The target is a PRC-barrel domain-containing protein from Methanobacteriaceae, and the binder is a 65-residue minibinder.

Target sequence: MNAKKIKGMKVLDNNGIQIGKVSDLGIECEQFKIRNILISTGGIFSKKYFTVNIEEIDKIDSNMYLKSSKEEQNIAVPLEELKVSSPEGYFFKNFQNRIVKTNEEPLLGLIKDIVFNLKDDLAFDVVIEKLHGGPLGKPSFTASLEDFSNVDILMTLKLDKNEIKKRLKLSKHKMF

Starting binder sequence: HRGEPMSEEKREQIREVIRQAYAELDRVLNSDIDLSDEEQEEARALSVSIFNLEEALAESDRLAQ

Computed backbone of the complex, before any changes:
């Protein structure tokens, strides 16, 4: 499940009532964990937001389905109120496009997406897109928390050029 | 989020990354007359990433004061 595919999904409560759309994912970027879902409501000029803990998600298919009812949700507030109360990097949007380096390359690529599975412990992998992909497009590969020697504003991979090359080959084979 | 300033070694690592990111941004913006959608998105992503790194350096400077 990719964060990019989930953004914009309709969110339905346990009675099938649409209560909003997915706006972003709340994450713990230093532990590579999903925490909650940011849900938007209202019109284009007056959007309000609330969060739902990831444990309250029943399933995700064409829509996101909650275990709870609309009446059990937090009150929707302007986005700025949630930003003030959220640490830097708390949402995937603030984690996206972080620079990834290695010991060999100070500018390897950017984080473009995260991948997770609700069945697991809600850990995610990151999708890294290399900056220099040539005329056929920029290649990408996935990495887990264990592949990083440092996880802060500057993401440092332990992987050497050969290990990255192997992952790029696997990603091209599996990407459709 | 951190209560301590970064080490000088870490700050220099960030400065080197910023220099390379600016060089890459300049290359993208000067590469042709019309930027593709992909090139425009790359330029935007690099600009945001540089800003975030510069803000982290500035915050570290404030903590070291």
């Amino acid at each position: 499940m990719n964060a990019k595919k989930i953004k914009g999904m309709k969110v339905l409560d346990n009675n099938g009532i649409q209560i909003g759309k997915v706006s972003d994912l709340g994450i713990e970027c230093e532990q590579f964990k999903i925490r909650n879902i940011l849900i938007s409501t209202g019109g284009i000029f007056s959007k309000k937001y609330f969060t739902v803990n990831i444990e309250e998600i029943d399933k995700i298919d064409s829509n996101m389905y909650l275990k709870s009812s609309k009446e059990e949700q937090n009150i929707a507030v302007p986005l700025e109120e949630l930003k003030v109360s959220s640490p830097e990097g708390y949402f995937f949007k603030n984690f996206q496009n972080r620079i990834v380096k290695t010991n060999e390359e100070p500018l390897l690529g950017l984080i473009k997406d995260i991948v997770f599975n609700l069945k697991d412990d809600l850990a995610f992998d990151v999708v890294i897109e290399k900056l220099h992909g040539g005329p056929l497009g920029k290649p990408s590969f996935t990495a887990s928390l264990e592949d990083f020697s440092n996880v802060d504003i500057l993401m440092t991979l332990k992987l050497d050029k050969n290990e990255i090359k192997k992952r790029l080959k696997l990603s091209k084979h599996k990407m459709f | 989020h951190r209560g301590e300033p970064m080490s000088e070694e870490k700050r220099e690592q960030i400065r080197e990354v910023i220099r390379q990111a600016y060089a890459e941004l300049d290359r993208v913006l000067n590469s042709d007359i019309d930027l593709s959608d992909e090139e425009q998105e790359e330029a935007r992503a690099l600009s945001v990433s540089i800003f975030n790194l510069e803000e982290a350096l500035a915050e570290s400077d404030r903590l070291a004061q």

Nothing here was measured in an experiment: the structures and the effects on binding are all computational predictions.

The first mutant carried one substitution, Glu38→Arg, in helix 2 of the binder. It ranked about level with the starting design, which therefore remained the incumbent. Glu38 had made only slight contact with the target's Lys138, whereas Arg38 formed a salt bridge with the target's Glu129. The new charge pair was chemically sensible, but the contacts do not show why it brought no predicted gain.

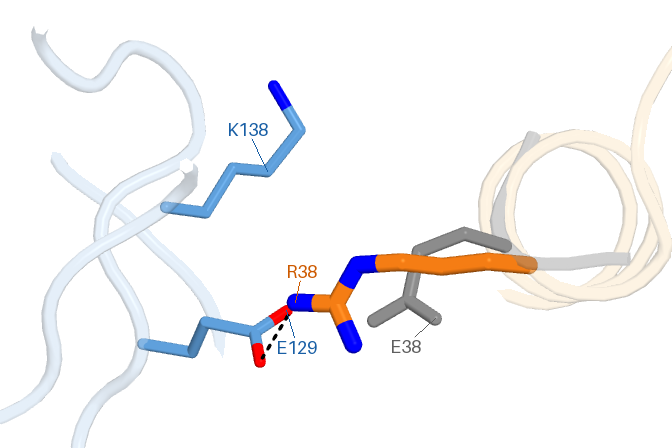
Glu38→Arg near target residues Glu129 and Lys138, with the old side chain in gray, the new one in orange and the target's residues in blue. Only one of the repeated predictions is pictured each time, with dashes for its possible hydrogen bonds; the text follows the consensus of the predictions, so the two can differ.

The next mutant combined Arg2→Lys in the N-terminal loop with Glu38→Asn, Glu41→Gly and Leu53→Gln in helix 2. It was a poorer predicted binder than the incumbent and was set aside. Residue 2 touched nothing before or after, and positions 38 and 41 lost only slight contacts with target lysines. Leu53 had packed against the target's Ile153; Gln53 packed on Ile99 instead and hydrogen-bonded to the backbone of Ile153. Placing a polar side chain in a greasy spot may have cost something, though the four changes cannot be separated.

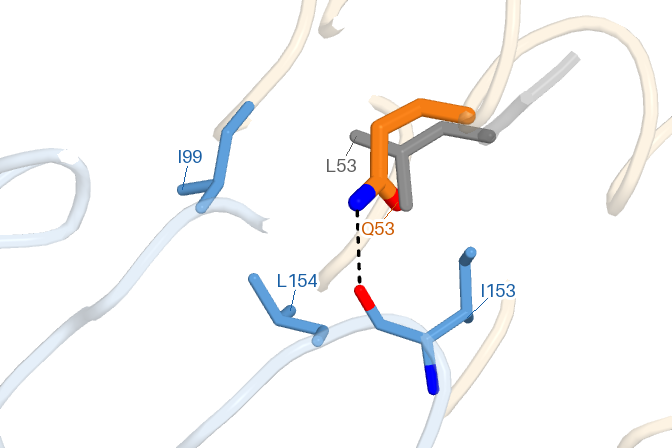
Leu53→Gln beside target residues Ile99, Ile153 and Leu154.

Lys10→Arg, in helix 1, was then tried alone. The substitution was computed to be favorable, and Arg10 became part of the incumbent. Lysine had made a salt bridge with the target's Asp152. Arginine kept it and added packing on Leu154, a hydrogen bond to that residue's backbone and another to Thr156. Both side chains are positively charged, so the likely advantage was arginine's greater capacity for hydrogen bonding.

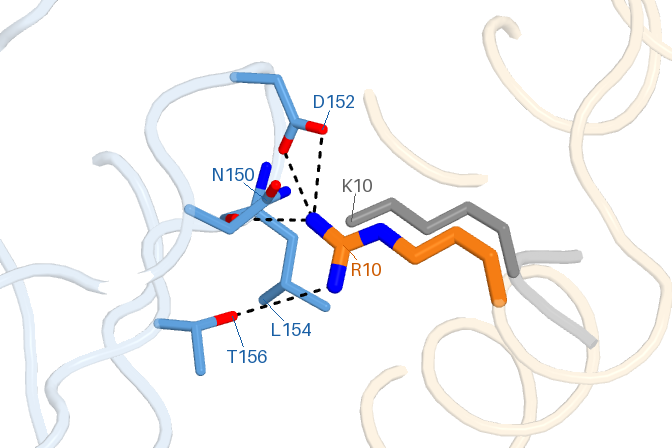
Lys10→Arg near target residues Asn150, Asp152, Leu154 and Thr156.

Four substitutions came together in the next mutant: Gln20→Asn and Glu24→Leu in helix 1, Leu53→His and Ala56→Phe in helix 2. Predicted affinity fell sharply, and the incumbent stood. In it, Gln20 packed on the target's Pro106 and Leu107, Glu24 met His132 through packing and a hydrogen bond, and Leu53 and Ala56 both lay against Ile153. The mutant's placement on the target was too uncertain for its new contacts to be read, so the drop cannot be traced to any one change.

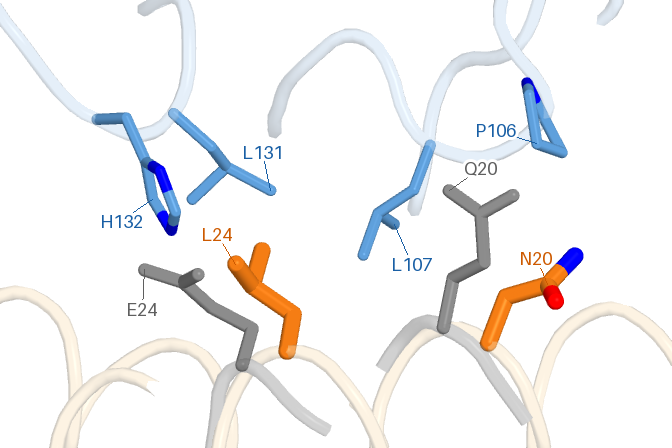
Gln20→Asn and Glu24→Leu near target residues Pro106, Leu107, Leu131 and His132.

Another mutant joined Glu24→His in helix 1 to Ser49→Trp, Leu53→Met and Ala56→Phe in helix 2. It ranked far worse than the incumbent, and was not kept. His24 packed on the target's Leu131 rather than engaging His132. Trp49 spread over Ile99 and Leu154, while Met53 still packed on Ile153 and Phe56 held no steady contact. The binder also shifted on the target, and Arg10 lost its packing on Leu154. The bulk of the two new aromatic rings may have forced that shift, but the mutant does not isolate them.

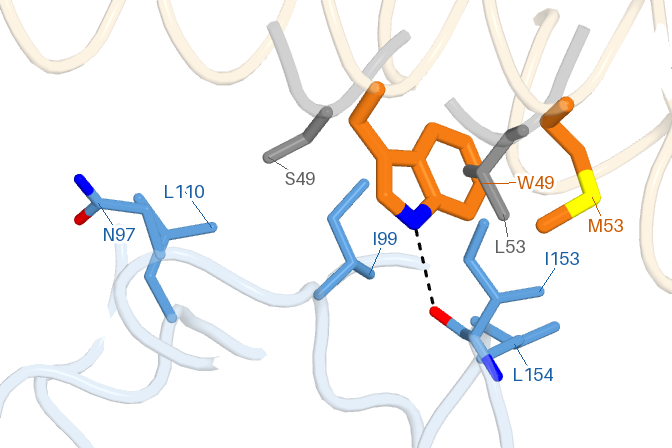
Ser49→Trp and Leu53→Met near target residues Asn97, Ile99, Leu110, Ile153 and Leu154.

The following mutant held Arg2→Glu, Glu24→Lys, Ala45→Leu and Ala56→Tyr. It underperformed the incumbent in silico, so none of the four was retained. Residue 2 again touched nothing. Lys24 packed on the target's Leu107 and Leu131 and hydrogen-bonded to the backbone of His132, while Leu45 and Tyr56 kept their predecessors' packing on Asn97 and Ile153. The one recorded loss was Asn52's packing on Ile153, too little to explain the result.

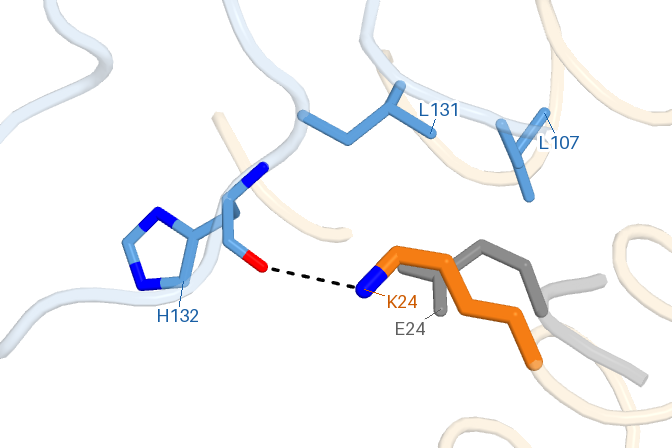
Glu24→Lys near target residues Leu107, Leu131 and His132.

Glu24→Ala tested the same helix 1 position by itself. Predicted affinity fell, and Glu24 stayed. The glutamate's hydrogen bond and packing with the target's His132 disappeared, leaving alanine with only faint contact with Leu107 and Leu131. Alanine's side chain was probably too short and too inert to replace what was lost.

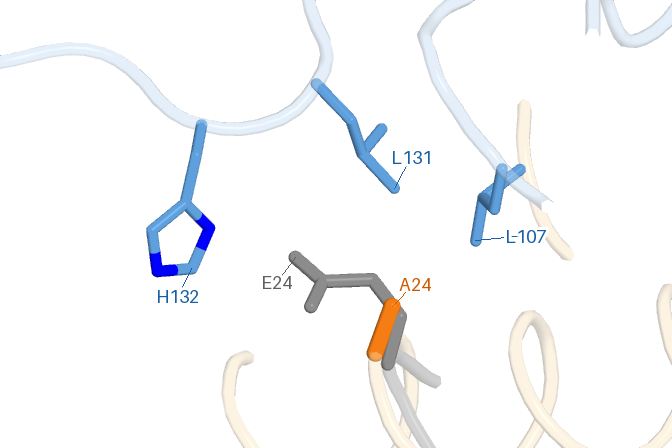
Glu24→Ala near target residues Leu107, Leu131 and His132.

Ala45→Phe and Ala56→Gly, both in helix 2, formed the next pair. The mutant ranked worse, leaving the incumbent unchanged. Phe45 still packed on the target's Asn97, as alanine had. Gly56, with no side chain, kept only a trace of the contact with Ile153, and Asn52 lost its packing there, although Ile14 gained some. The lost methyl group at position 56 may have mattered, but the larger ring at 45 could equally be to blame.

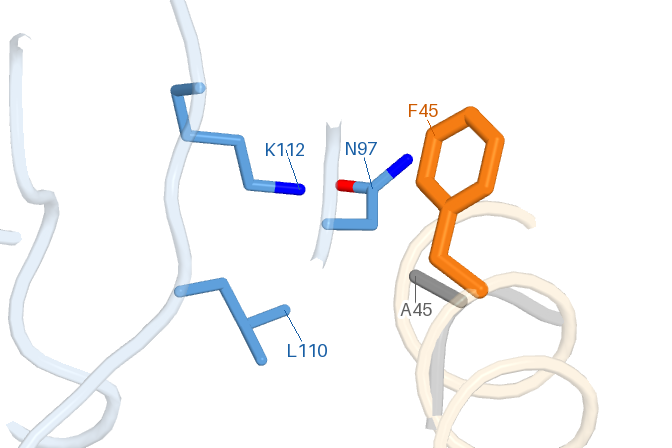
Ala45→Phe near target residues Asn97, Leu110 and Lys112.

A further pair was Ala21→Leu in helix 1 with Glu42→Met in helix 2. Together they were computed to be unfavorable, and neither was carried forward. Leu21 packed more fully on the target's Ile99 and Leu107, and Met42 packed on Leu110, Leu131 and Lys138. Glu42's salt bridge with Lys138, however, was gone. An uncharged side chain cannot pair with that lysine, which may outweigh the added packing.

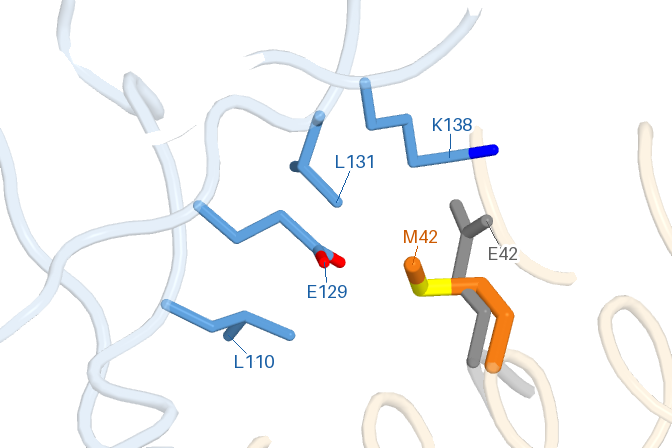
Glu42→Met near target residues Leu110, Glu129, Leu131 and Lys138.

Val17→Leu was a lone substitution in the middle of helix 1. It ranked far worse than the incumbent, which kept its valine. Val17 had packed on the target's Ile99, Lys101, Pro106 and Leu154; Leu17 held only Ile99. The disturbance reached further, as Arg10 lost its hydrogen bond to the backbone of Leu154 and Glu16 its packing on Pro106. The site seems to have had little room for a larger side chain.

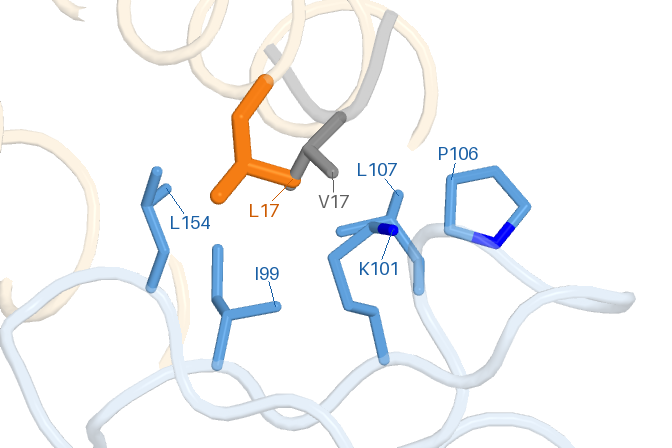
Val17→Leu near target residues Ile99, Lys101, Pro106, Leu107 and Leu154.

Position 10 returned with Arg10→Val. This was a poorer predicted binder, and Arg10 remained. Valine made no steady contact with the target, so the salt bridge with Asp152, the hydrogen bonds to Thr156 and the backbone of Leu154, and the packing on Leu154 all vanished. A short, uncharged side chain could not answer the aspartate's negative charge.

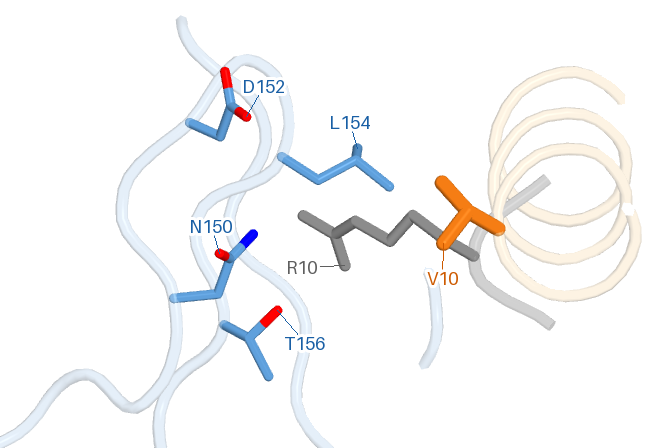
Arg10→Val near target residues Asn150, Asp152, Leu154 and Thr156.

The next mutant paired Arg2→Lys in the loop with Glu24→Arg in helix 1. It outperformed the incumbent in silico and took its place. Lys2, like Arg2, had no steady target contact. Arg24 packed on the target's Leu107, Leu131 and His132, and hydrogen-bonded to His132 and to the backbone of Leu131, despite lying close to the like-charged Lys138. Arginine's length and hydrogen-bonding capacity plausibly helped, although the pair was never split.

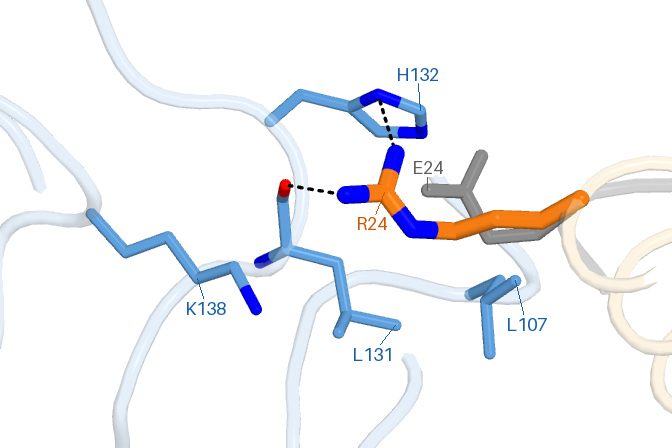
Glu24→Arg near target residues Leu107, Leu131, His132 and Lys138.

Four side chains were then trimmed at once: Val17→Ala and Gln20→Ala in helix 1, Ala45→Gly and Ser49→Gly in helix 2. Predicted affinity rose, and all four entered the incumbent. Ala17 kept only the packing on the target's Leu154, Ala20 still met Pro106 and Leu107, and the two glycines barely brushed the surface. Elsewhere, Glu41 gained a salt bridge with Lys112 and Val48 packed on Asn97. Smaller side chains may have let the helices settle better, but which of the four mattered is unknown.

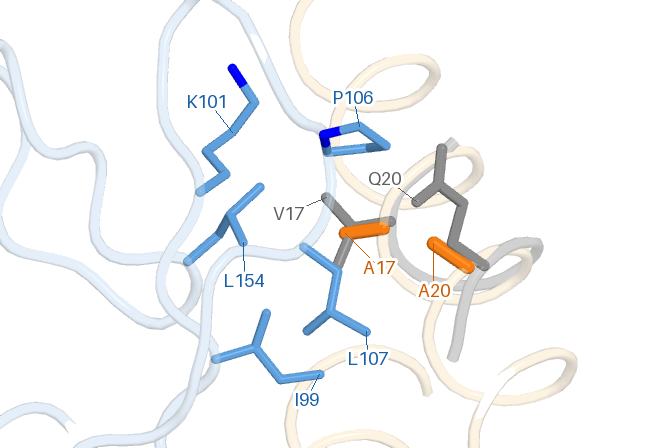
Val17→Ala and Gln20→Ala near target residues Ile99, Lys101, Pro106, Leu107 and Leu154.

Glu42→Val followed as a single substitution. It ranked worse, and the glutamate was kept. Glu42 had packed on the target's Leu131 and Lys138 and formed a salt bridge with that lysine; Val42 only grazed Leu131. Loss of the charge pairing is the likely reason.

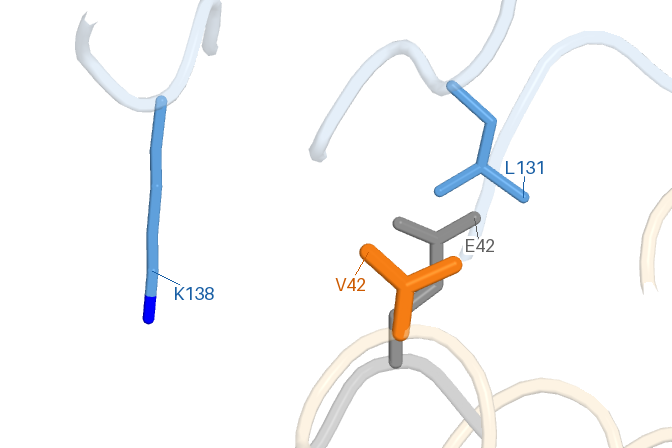
Glu42→Val near target residues Leu131 and Lys138.

Ala21→Gln in helix 1 and Val48→Gln in helix 2 were made together. The mutant was a far poorer predicted binder, and the incumbent held. Ala21 had made slight contact with the target's Ile99 and Leu107, and Val48 had packed on Asn97. With no dependable placement for the mutant, the contacts cannot say which glutamine did the harm.

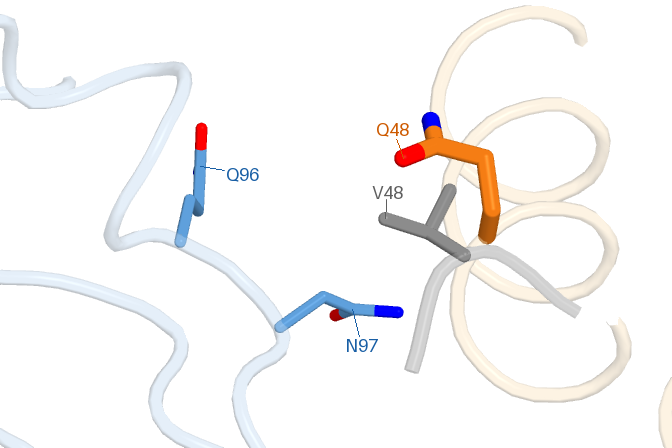
Val48→Gln near target residues Gln96 and Asn97.

Another pair comprised Ile14→Val in helix 1 and Gly49→Val in helix 2. It was computed to be strongly unfavorable and was dropped. Ile14 had packed on the target's Leu154, while Gly49 lay lightly against Asn97 and Ile99. Here too the predicted placement was unreliable; added bulk at position 49 is a possible cause, not an established one.

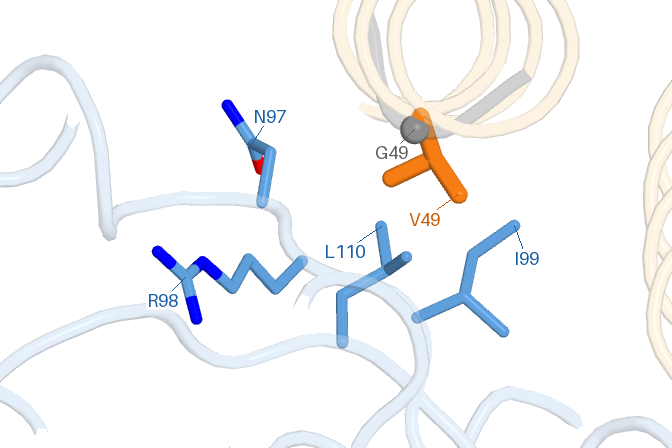
Gly49→Val, laid onto the earlier design's pose, near target residues Asn97, Arg98, Ile99 and Leu110.

Glu42→Ile put a larger greasy side chain at position 42, again alone. It underperformed the incumbent in silico, so Glu42 stayed. Isoleucine still packed on the target's Lys138 but lost both the salt bridge and the packing on Leu131. As with valine, the missing negative charge probably counted most.

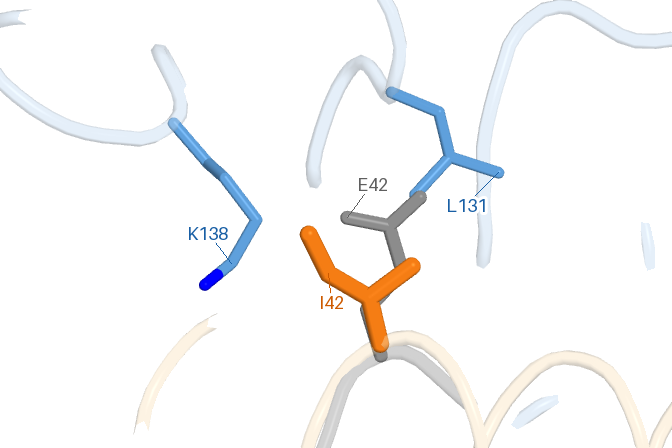
Glu42→Ile near target residues Leu131 and Lys138.

Arg24→Phe in helix 1 was combined with Asn52→Gln in helix 2. The mutant ranked about equal to the incumbent and did not displace it. Phe24 gave up the hydrogen bond to the backbone of the target's Leu131 but packed on Leu131, His132 and Gly133, and Gln52 kept the packing on Ile153. Glu42 exchanged its salt bridge with Lys138 for hydrogen bonds to the backbones of His132 and Gly133. These gains and losses may roughly have cancelled.

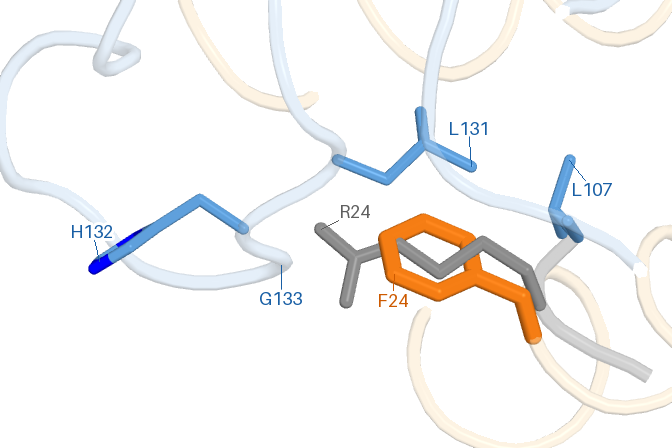
Arg24→Phe near target residues Leu107, Leu131, His132 and Gly133.

The best design overall was thus the incumbent formed by the four trimming substitutions, which also carried Lys2, Arg10 and Arg24. It was computed to be far more favorable than the starting design.

Final binder sequence: HKGEPMSEERREQIREAIRAAYARLDRVLNSDIDLSDEEQEEARGLSVGIFNLEEALAESDRLAQ

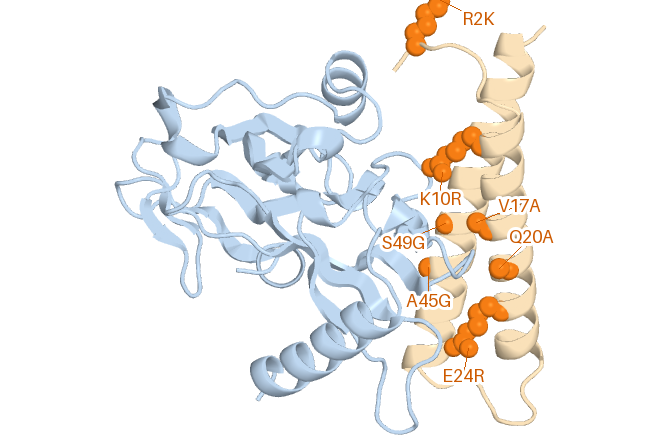
The whole final complex, with the target in pale blue, the binder in pale orange and the side chains that differ from the start as orange spheres.

Taken together, the predictions favored a binder that matches this target's charges at the edges of the interface and lies close against its greasy surface between them. The clearest lessons came from substitutions made alone. Position 10 wanted arginine to meet the target's Asp152 and Leu154: it outranked lysine, and valine did worse. Position 42 wanted glutamate to pair with Lys138 while packing on Leu131, since valine and isoleucine each lost ground. Position 17 did not tolerate leucine, and alanine there belonged to a favorable set.

Other lessons carry more doubt. At position 24, a side chain that reaches Leu131 and its neighbors seemed useful: alanine alone was worse than glutamate, arginine did well alongside Lys2, and phenylalanine with Gln52 matched it. Lysine and histidine made contacts there too, yet appeared in poorer mutants, so reach alone is no guarantee. Small residues at 20, 45 and 49 were favored only as a group with Ala17, while larger ones at 45 and 49 appeared only in mutants that ranked worse.

Leu53 and Ala56 both packed on Ile153, and every mutant that altered either one fell behind, always with other changes present. Keeping them, along with Ile14 on Leu154, Leu46 on Leu131 and Val48 on Asn97, is the cautious choice. What the predictions advise against is removing the charges that face Asp152 and Lys138, or adding bulk where the helices lie close to the target.